# Side chains at the interface of a minibinder and a Leptospira PF10387 protein

The target is a PF10387 family protein from Leptospira, possibly a single domain of it: MKKIVSVKPEFESLSVQVKFDSGEDFKFNLSNELFGPIGTELKKRSQFDSVKVDPLRGVIEWDNGFDVCADFLYKQFKKTNQKRTV

The starting binder has 93 residues: GGWFLAEAIDEEGRRYLVAARVSGDRLIIIQYNLKTKRFRVFIRPKEYVEDESEESYKEALSRELGIVEFSNPREVPGVSPDEMAELMIALHQ

Predicted complex (target, then binder):
Amino acid sequence: MKKIVSVKPEFESLSVQVKFDSGEDFKFNLSNELFGPIGTELKKRSQFDSVKVDPLRGVIEWDNGFDVCADFLYKQFKKTNQKRTV
Amino acid sequence: GGWFLAEAIDEEGRRYLVAARVSGDRLIIIQYNLKTKRFRVFIRPKEYVEDESEESYKEALSRELGIVEFSNPREVPGVSPDEMAELMIALHQ
């Protein structure tokens, strides 16, 4: 089970920068994940910037109830980390 | 694969509509609180369900959301998450 130790929103690209407990940094673009009433609200800066880490639940969570778990984010990170296998 | 949709009660007795679907590499969960009329959306790896069976979805939802009781489970065609959320609102109205 992977943990996120910090998250930083980047509204201009609808992305979050996360740092895993293993030290890796990862920027994940959320633009294709923002759907429905909950997701549409995050297209406002004040809502998007509310993201924070909940280490006990292993998620990043926005004030409006949108929730992405650390395991999902790490899976996405591993996909982009293929270049390090050389 | 379509949506699993059901009524649900959690450990604290709160009542919801819950919907879950495997789409691509993710499990998408939508929770609609029937009292407050608020949504929550949860993005999880698709591996959080063993398969797309009713029992696998119930097991994942029980684990992720603390649900202790399901009722009226049904399958909904694979509409978009936006369309699923709109349906959940309409079912409550």

The site centres on a target strand running from G65 to C69. The binder's fourth strand lies alongside it, with V41 and I43 making backbone hydrogen bonds. Around this pairing are a nonpolar stretch of the target from F35 to I38, a target helix bearing F72, K75, Q76 and K79, and the target's acidic E33, E61 and D67.

All structures and binding outcomes here come from computation, not measurement. Each mutant is compared with the parent sequence, meaning the best design up to that point. Swaps always refer to binder residues.

## The borders of the site

The first mutant combines D25->Q and P45->Y, and the prediction, in short, is much worse. The binder's loop residue D25 forms hydrogen bonds with the target's K75 and Q76 and a salt bridge with K79, whereas glutamine holds no lasting contact. The binder's P45 nestles against target C69, D71 and F72, but tyrosine rests against K75 instead. The salt bridge from binder E47 to that lysine also disappears. Either swap could be responsible.

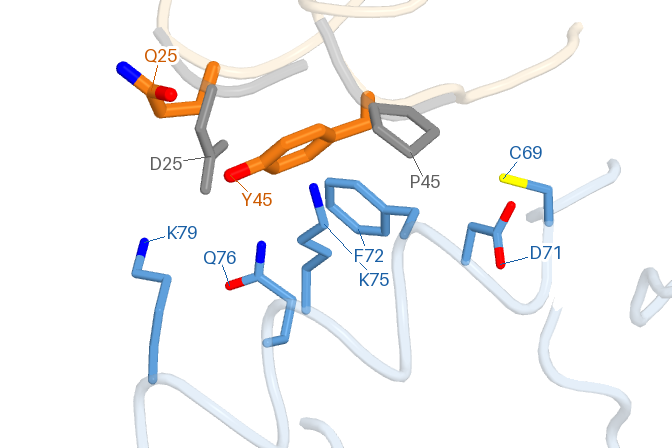
P45->Y and D25->Q near target C69, D71, F72, K75, Q76 and K79, with old side chains in gray, new ones in orange and target residues in blue. Only one of the repeated predictions is pictured each time, with dashes for its possible hydrogen bonds; the text goes by what most predictions agree on, which may be fewer bonds.

The N33->D, R38->E mutant is a weaker predicted binder than the parent sequence. Binder position 33, on the third strand, has no persistent target contact in either form. Binder R38 only grazes the target's D63 and N64, and glutamate loses even that. Both swaps make the binder more negative, which may be unwelcome near the acidic D63, but such sparse contacts cannot settle the cause.

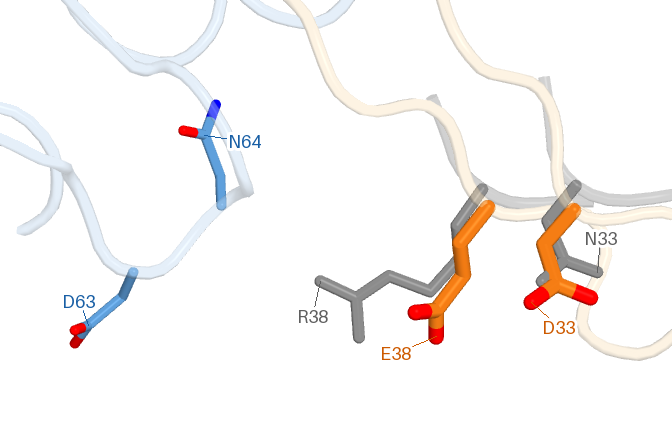
R38->E and N33->D, shown with target D63 and N64.

The main point about D25->Q on its own is that it weakens the predicted interaction. Glutamine merely brushes target F72, Q76 and K79, and the salt bridge between binder R40 and target D67 is lost as well. An amide can form hydrogen bonds but has no charge to pair with lysine, so the aspartate's charge probably matters here. The loss is smaller than in the first mutant, suggesting that P45->Y adds a cost of its own.

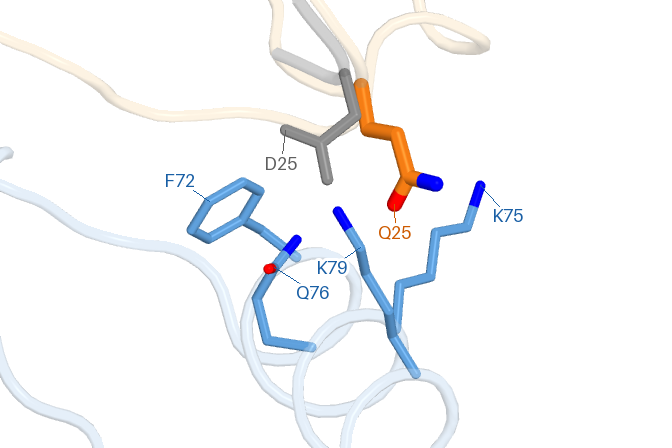
D25->Q beside target F72, K75, Q76 and K79.

In a word, the predicted result of R44->K with D82->Y is worse. The binder's R44 forms a salt bridge with target D67 and leans on C69. Lysine keeps the charge but loses the bridge, perhaps because it lacks arginine's reach and broad hydrogen-bonding tip. In the binder's second helix, D82 lies against target F35 and G36 and hydrogen-bonds to the G36 backbone. Tyrosine shifts toward G36 and P37 without that bond. Each swap removes a polar contact, and their effects cannot be separated.

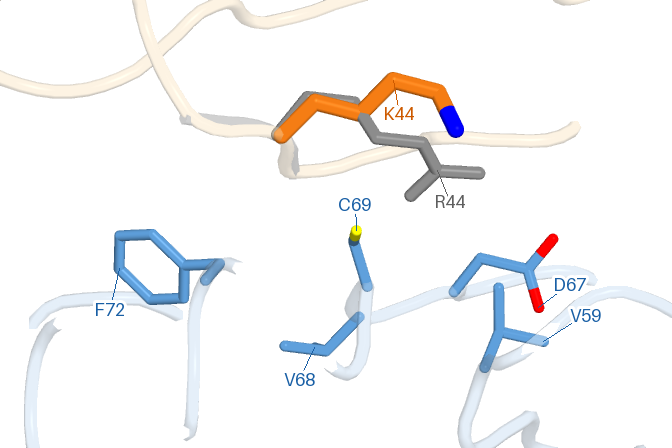
R44->K among target V59, D67, V68, C69 and F72.

## Along the paired strand

The I43->T mutant is expected to bind less tightly than the parent sequence. The binder's isoleucine fits against target F66, V68 and F72. Threonine preserves the backbone hydrogen bonds to D67 and C69, but of those nonpolar neighbours it reaches only F72. Strand pairing is evidently not all that this position supplies: a smaller, more polar side chain probably leaves the hydrophobic patch underfilled.

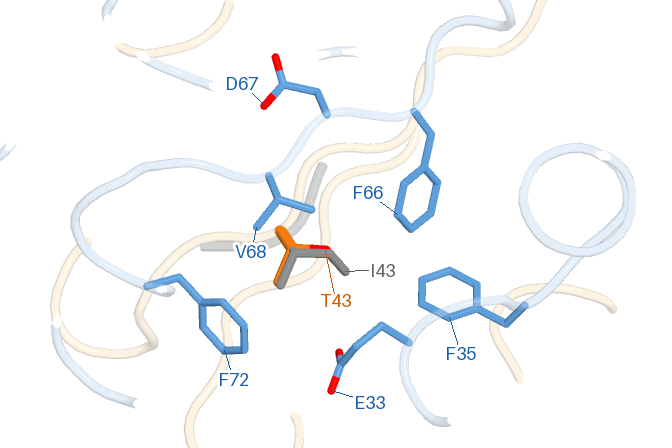
I43->T with target E33, F35, F66, D67, V68 and F72.

What matters about V41->R is that it weakens the modelled interaction. The binder's valine touches target F35, I38 and F66 and pairs with the backbone at G65 and D67. Arginine retains all of this and adds a hydrogen bond to the F35 backbone, so the contacts alone do not account for the loss. One plausible cost is confining a long, charged side chain among nonpolar groups.

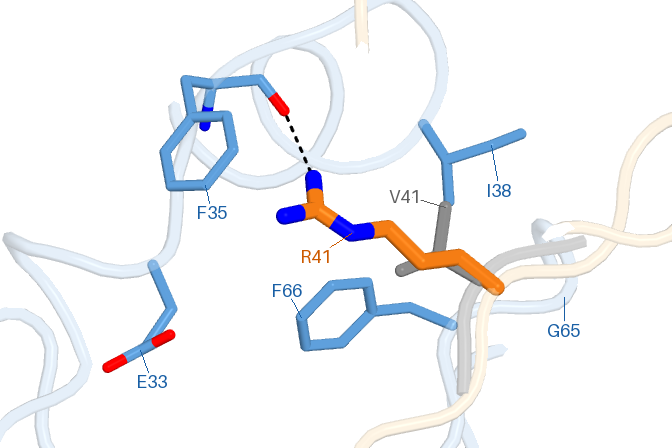
V41->R near target E33, F35, I38, G65 and F66.

The prediction for R38->T with D82->I comes down to much worse. Threonine gives up the binder's faint contact with target D63 and N64. Isoleucine still covers target F35 and G36, but its side chain cannot hydrogen-bond to the G36 backbone. Both positions have now appeared in other unfavourable pairs, although neither has been changed alone.

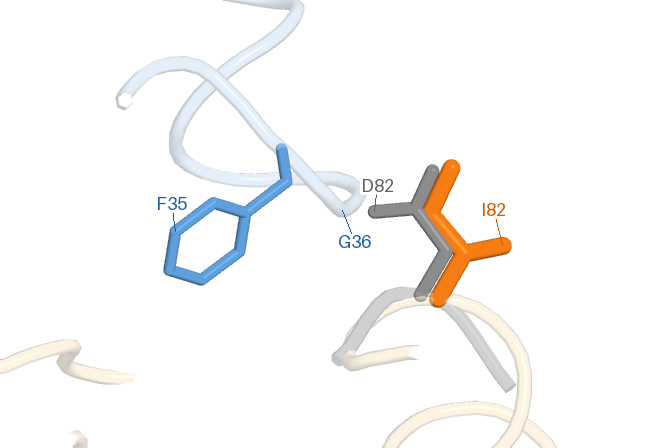
D82->I against target F35 and G36.

The V41->T mutant is a stronger predicted binder than the parent sequence. Threonine keeps the backbone pairing and the contacts with target I38 and F66. It lets go of F35, and binder F39 loses touch with target I38, so no new contact explains the gain. Unlike arginine, threonine has valine's compact, branched shape, which suits a strand, and its hydroxyl may be comfortable in a partly exposed spot. T41 joins the parent sequence.

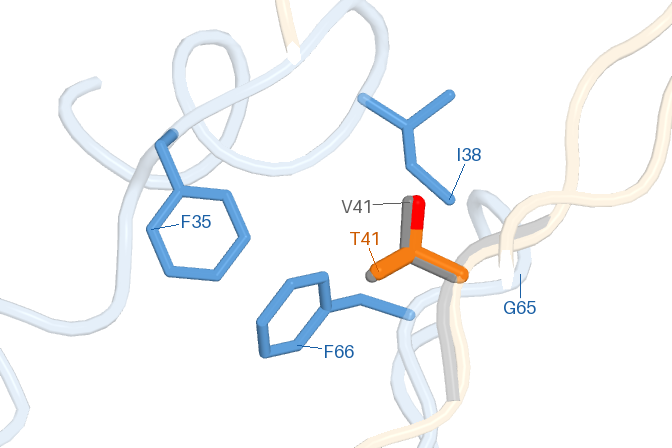
V41->T beside target F35, I38, G65 and F66.

The lesson of R38->E with T41->V is that the pair greatly weakens the predicted interaction. The restored valine makes the same contacts as threonine, while glutamate again loses the binder's light touch on target D63 and N64. Undoing a favourable swap presumably explains part of the drop. The rest may come from placing a negative charge near D63.

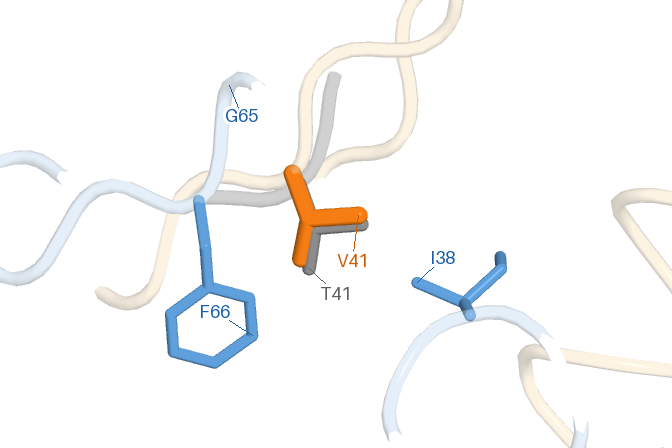
T41->V with target I38, G65 and F66.

## The outer loops, flanking arginines and second helix

One word covers the prediction for P77->E: neutral. This binder loop position has no sustained contact with the target as either proline or glutamate, which is consistent with its tolerance of the swap. The parent sequence keeps P77.

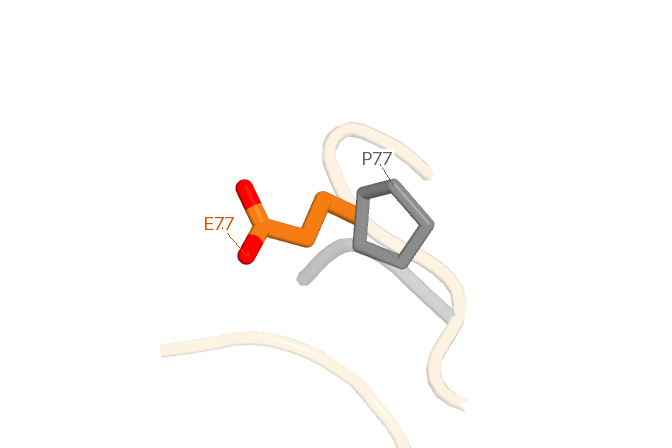
P77->E, with no target residue close enough to be drawn.

The R26->L, R40->P mutant is a far weaker predicted binder than the parent sequence. Leucine at binder position 26 touches target F35 and F72 but forfeits the salt bridge to E33. The binder's R40 bridges to target E61 and D67, despite lying near the like-charged R57, and proline makes neither bridge. Proline also lacks a backbone NH and may distort the strand just before the paired segment. Binder D25 additionally loses its hydrogen bonds to target K75 and Q76, so there are several possible causes.

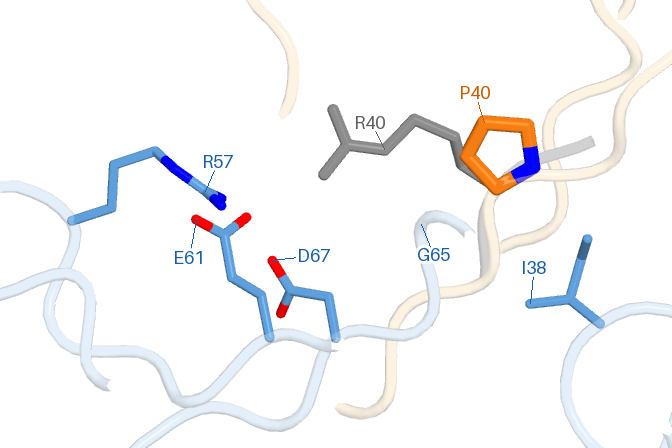
R40->P near target I38, R57, E61, G65 and D67.

The key fact about P73->V with A85->F is that the pair strengthens the predicted interaction. Binder position 73, in a loop, stays clear of the target. In the second helix, A85 reaches only target P37, whereas phenylalanine spreads across F35, G36, P37 and I38. Binder F39 and T41 also regain their contacts with target I38 and F35, respectively. An aromatic ring covering this nonpolar stretch is the likeliest explanation, though no mutant isolates it. Both swaps enter the parent sequence.

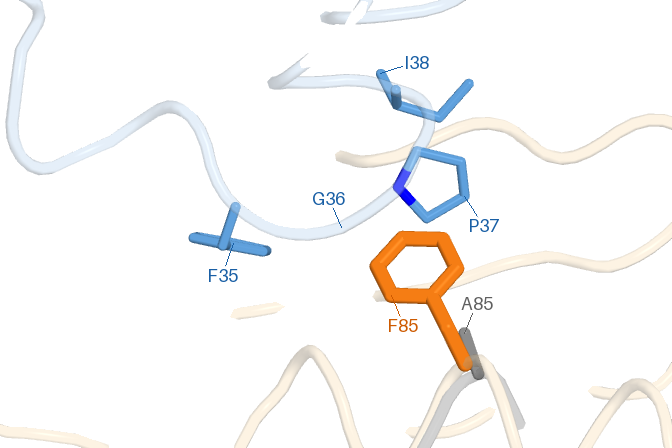
A85->F against target F35, G36, P37 and I38.

Summed up briefly, R26->L with D82->L is predicted to be much worse. Leucine 26 retains target F72 but loses E33 altogether. Leucine 82 touches target P37 in place of the hydrogen bond to G36. Binder D25 exchanges its hydrogen bonds to K75 and Q76 for a salt bridge with K75. Nonpolar contact does not appear to repay the loss of these polar partners.

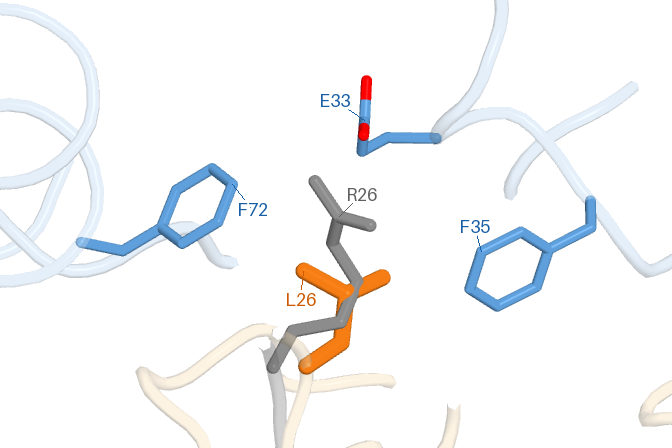
R26->L with target E33, F35 and F72.

The R26->H, R40->W mutant is expected to be a weaker binder than the parent sequence. Histidine stays against target E33 and F72, but offers E33 a hydrogen bond in place of a salt bridge. Tryptophan rests on target G65 and abandons the bridges to E61 and D67. The drop is milder than with leucine and proline at these positions, although the parent differs. Both results fit a preference for positive charge opposite the target's carboxylates.

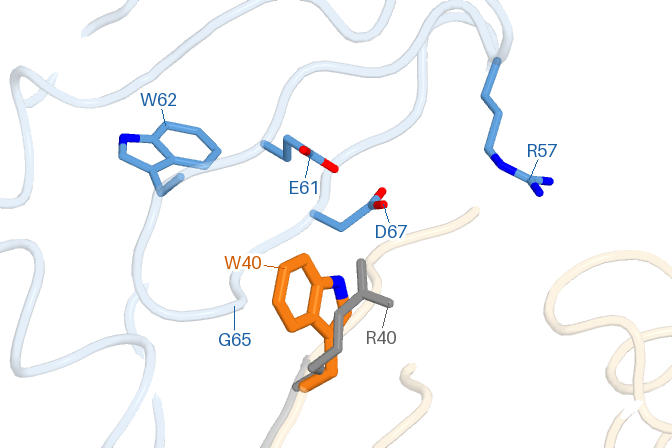
R40->W among target R57, E61, W62, G65 and D67.

The thing to know about Y32->R with P77->E is that together they strengthen the modelled interaction. Neither binder position makes a lasting target contact before or after, so the contacts offer no explanation. P77->E was neutral in an earlier parent, which hints at Y32->R on the third strand or at the combination, perhaps acting through the binder's own fold. Both swaps are carried into the parent sequence.

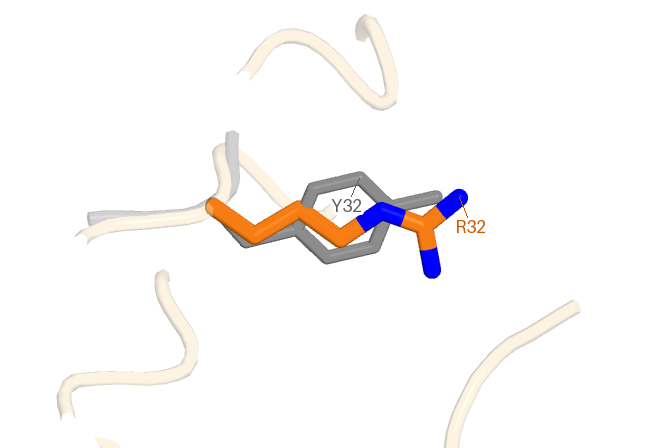
Y32->R, with no target residue near enough to be shown.

For P81->F with F85->L, the short version of the prediction is much worse. Phenylalanine at binder position 81 extends proline's contact with target F35 to G36. Leucine at 85, however, keeps only P37, much as alanine did. Binder D82 loses its hydrogen bond to target G36, and binder F39 and P45 slip away from target I38 and C69. The result fits a need for the ring at 85, although replacing the proline may also disturb the helix.

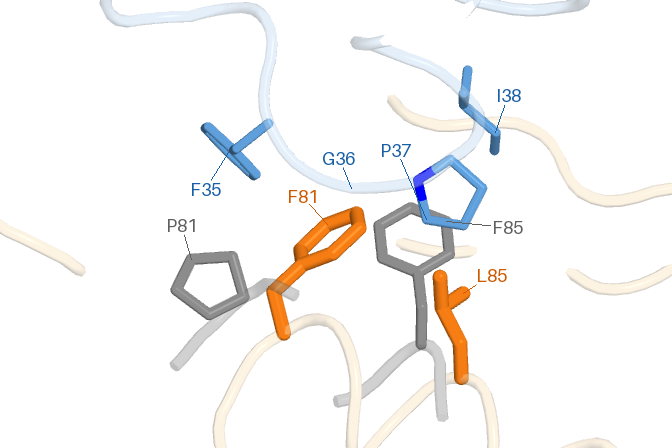
F85->L and P81->F near target F35, G36, P37 and I38.

## The complete interface

The best design carries Y32->R, V41->T, P73->V, P77->E and A85->F. It is predicted to bind far better than the starting design, with a confidently modelled interface.

Its sequence is: GGWFLAEAIDEEGRRYLVAARVSGDRLIIIQRNLKTKRFRTFIRPKEYVEDESEESYKEALSRELGIVEFSNVREVEGVSPDEMFELMIALHQ

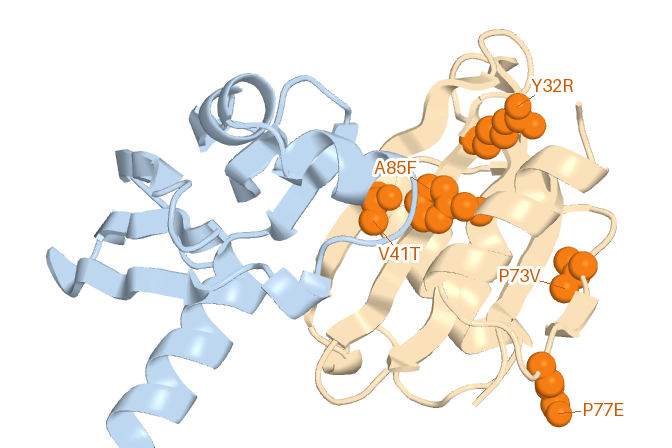
The final complex, with the target in pale blue, the binder in pale orange and the side chains that differ from the start as orange spheres.

The predictions favour a binder that pairs its backbone with target G65 to C69 through positions 41 and 43. Position 41 does best with a compact threonine, ahead of valine and arginine. Position 43 prefers isoleucine, large and nonpolar enough to meet target F66, V68 and F72. An aromatic ring at 85 appears to suit the target's F35 to I38 stretch.

Around this core, the predictions favour complementary polar groups, most clearly aspartate at 25 facing target Q76 and K79. Paired swaps also support arginine at 26 for target E33, arginines at 40 and 44 for target E61 and D67, and aspartate at 82 for the G36 backbone. More tentatively, they favour keeping the binder's R38, P45 and P81. The changes to avoid are shrinking the nonpolar side chains at 43 or 85, putting proline at 40 or an acid at 38, and trading salt bridges or hydrogen bonds for hydrophobic bulk.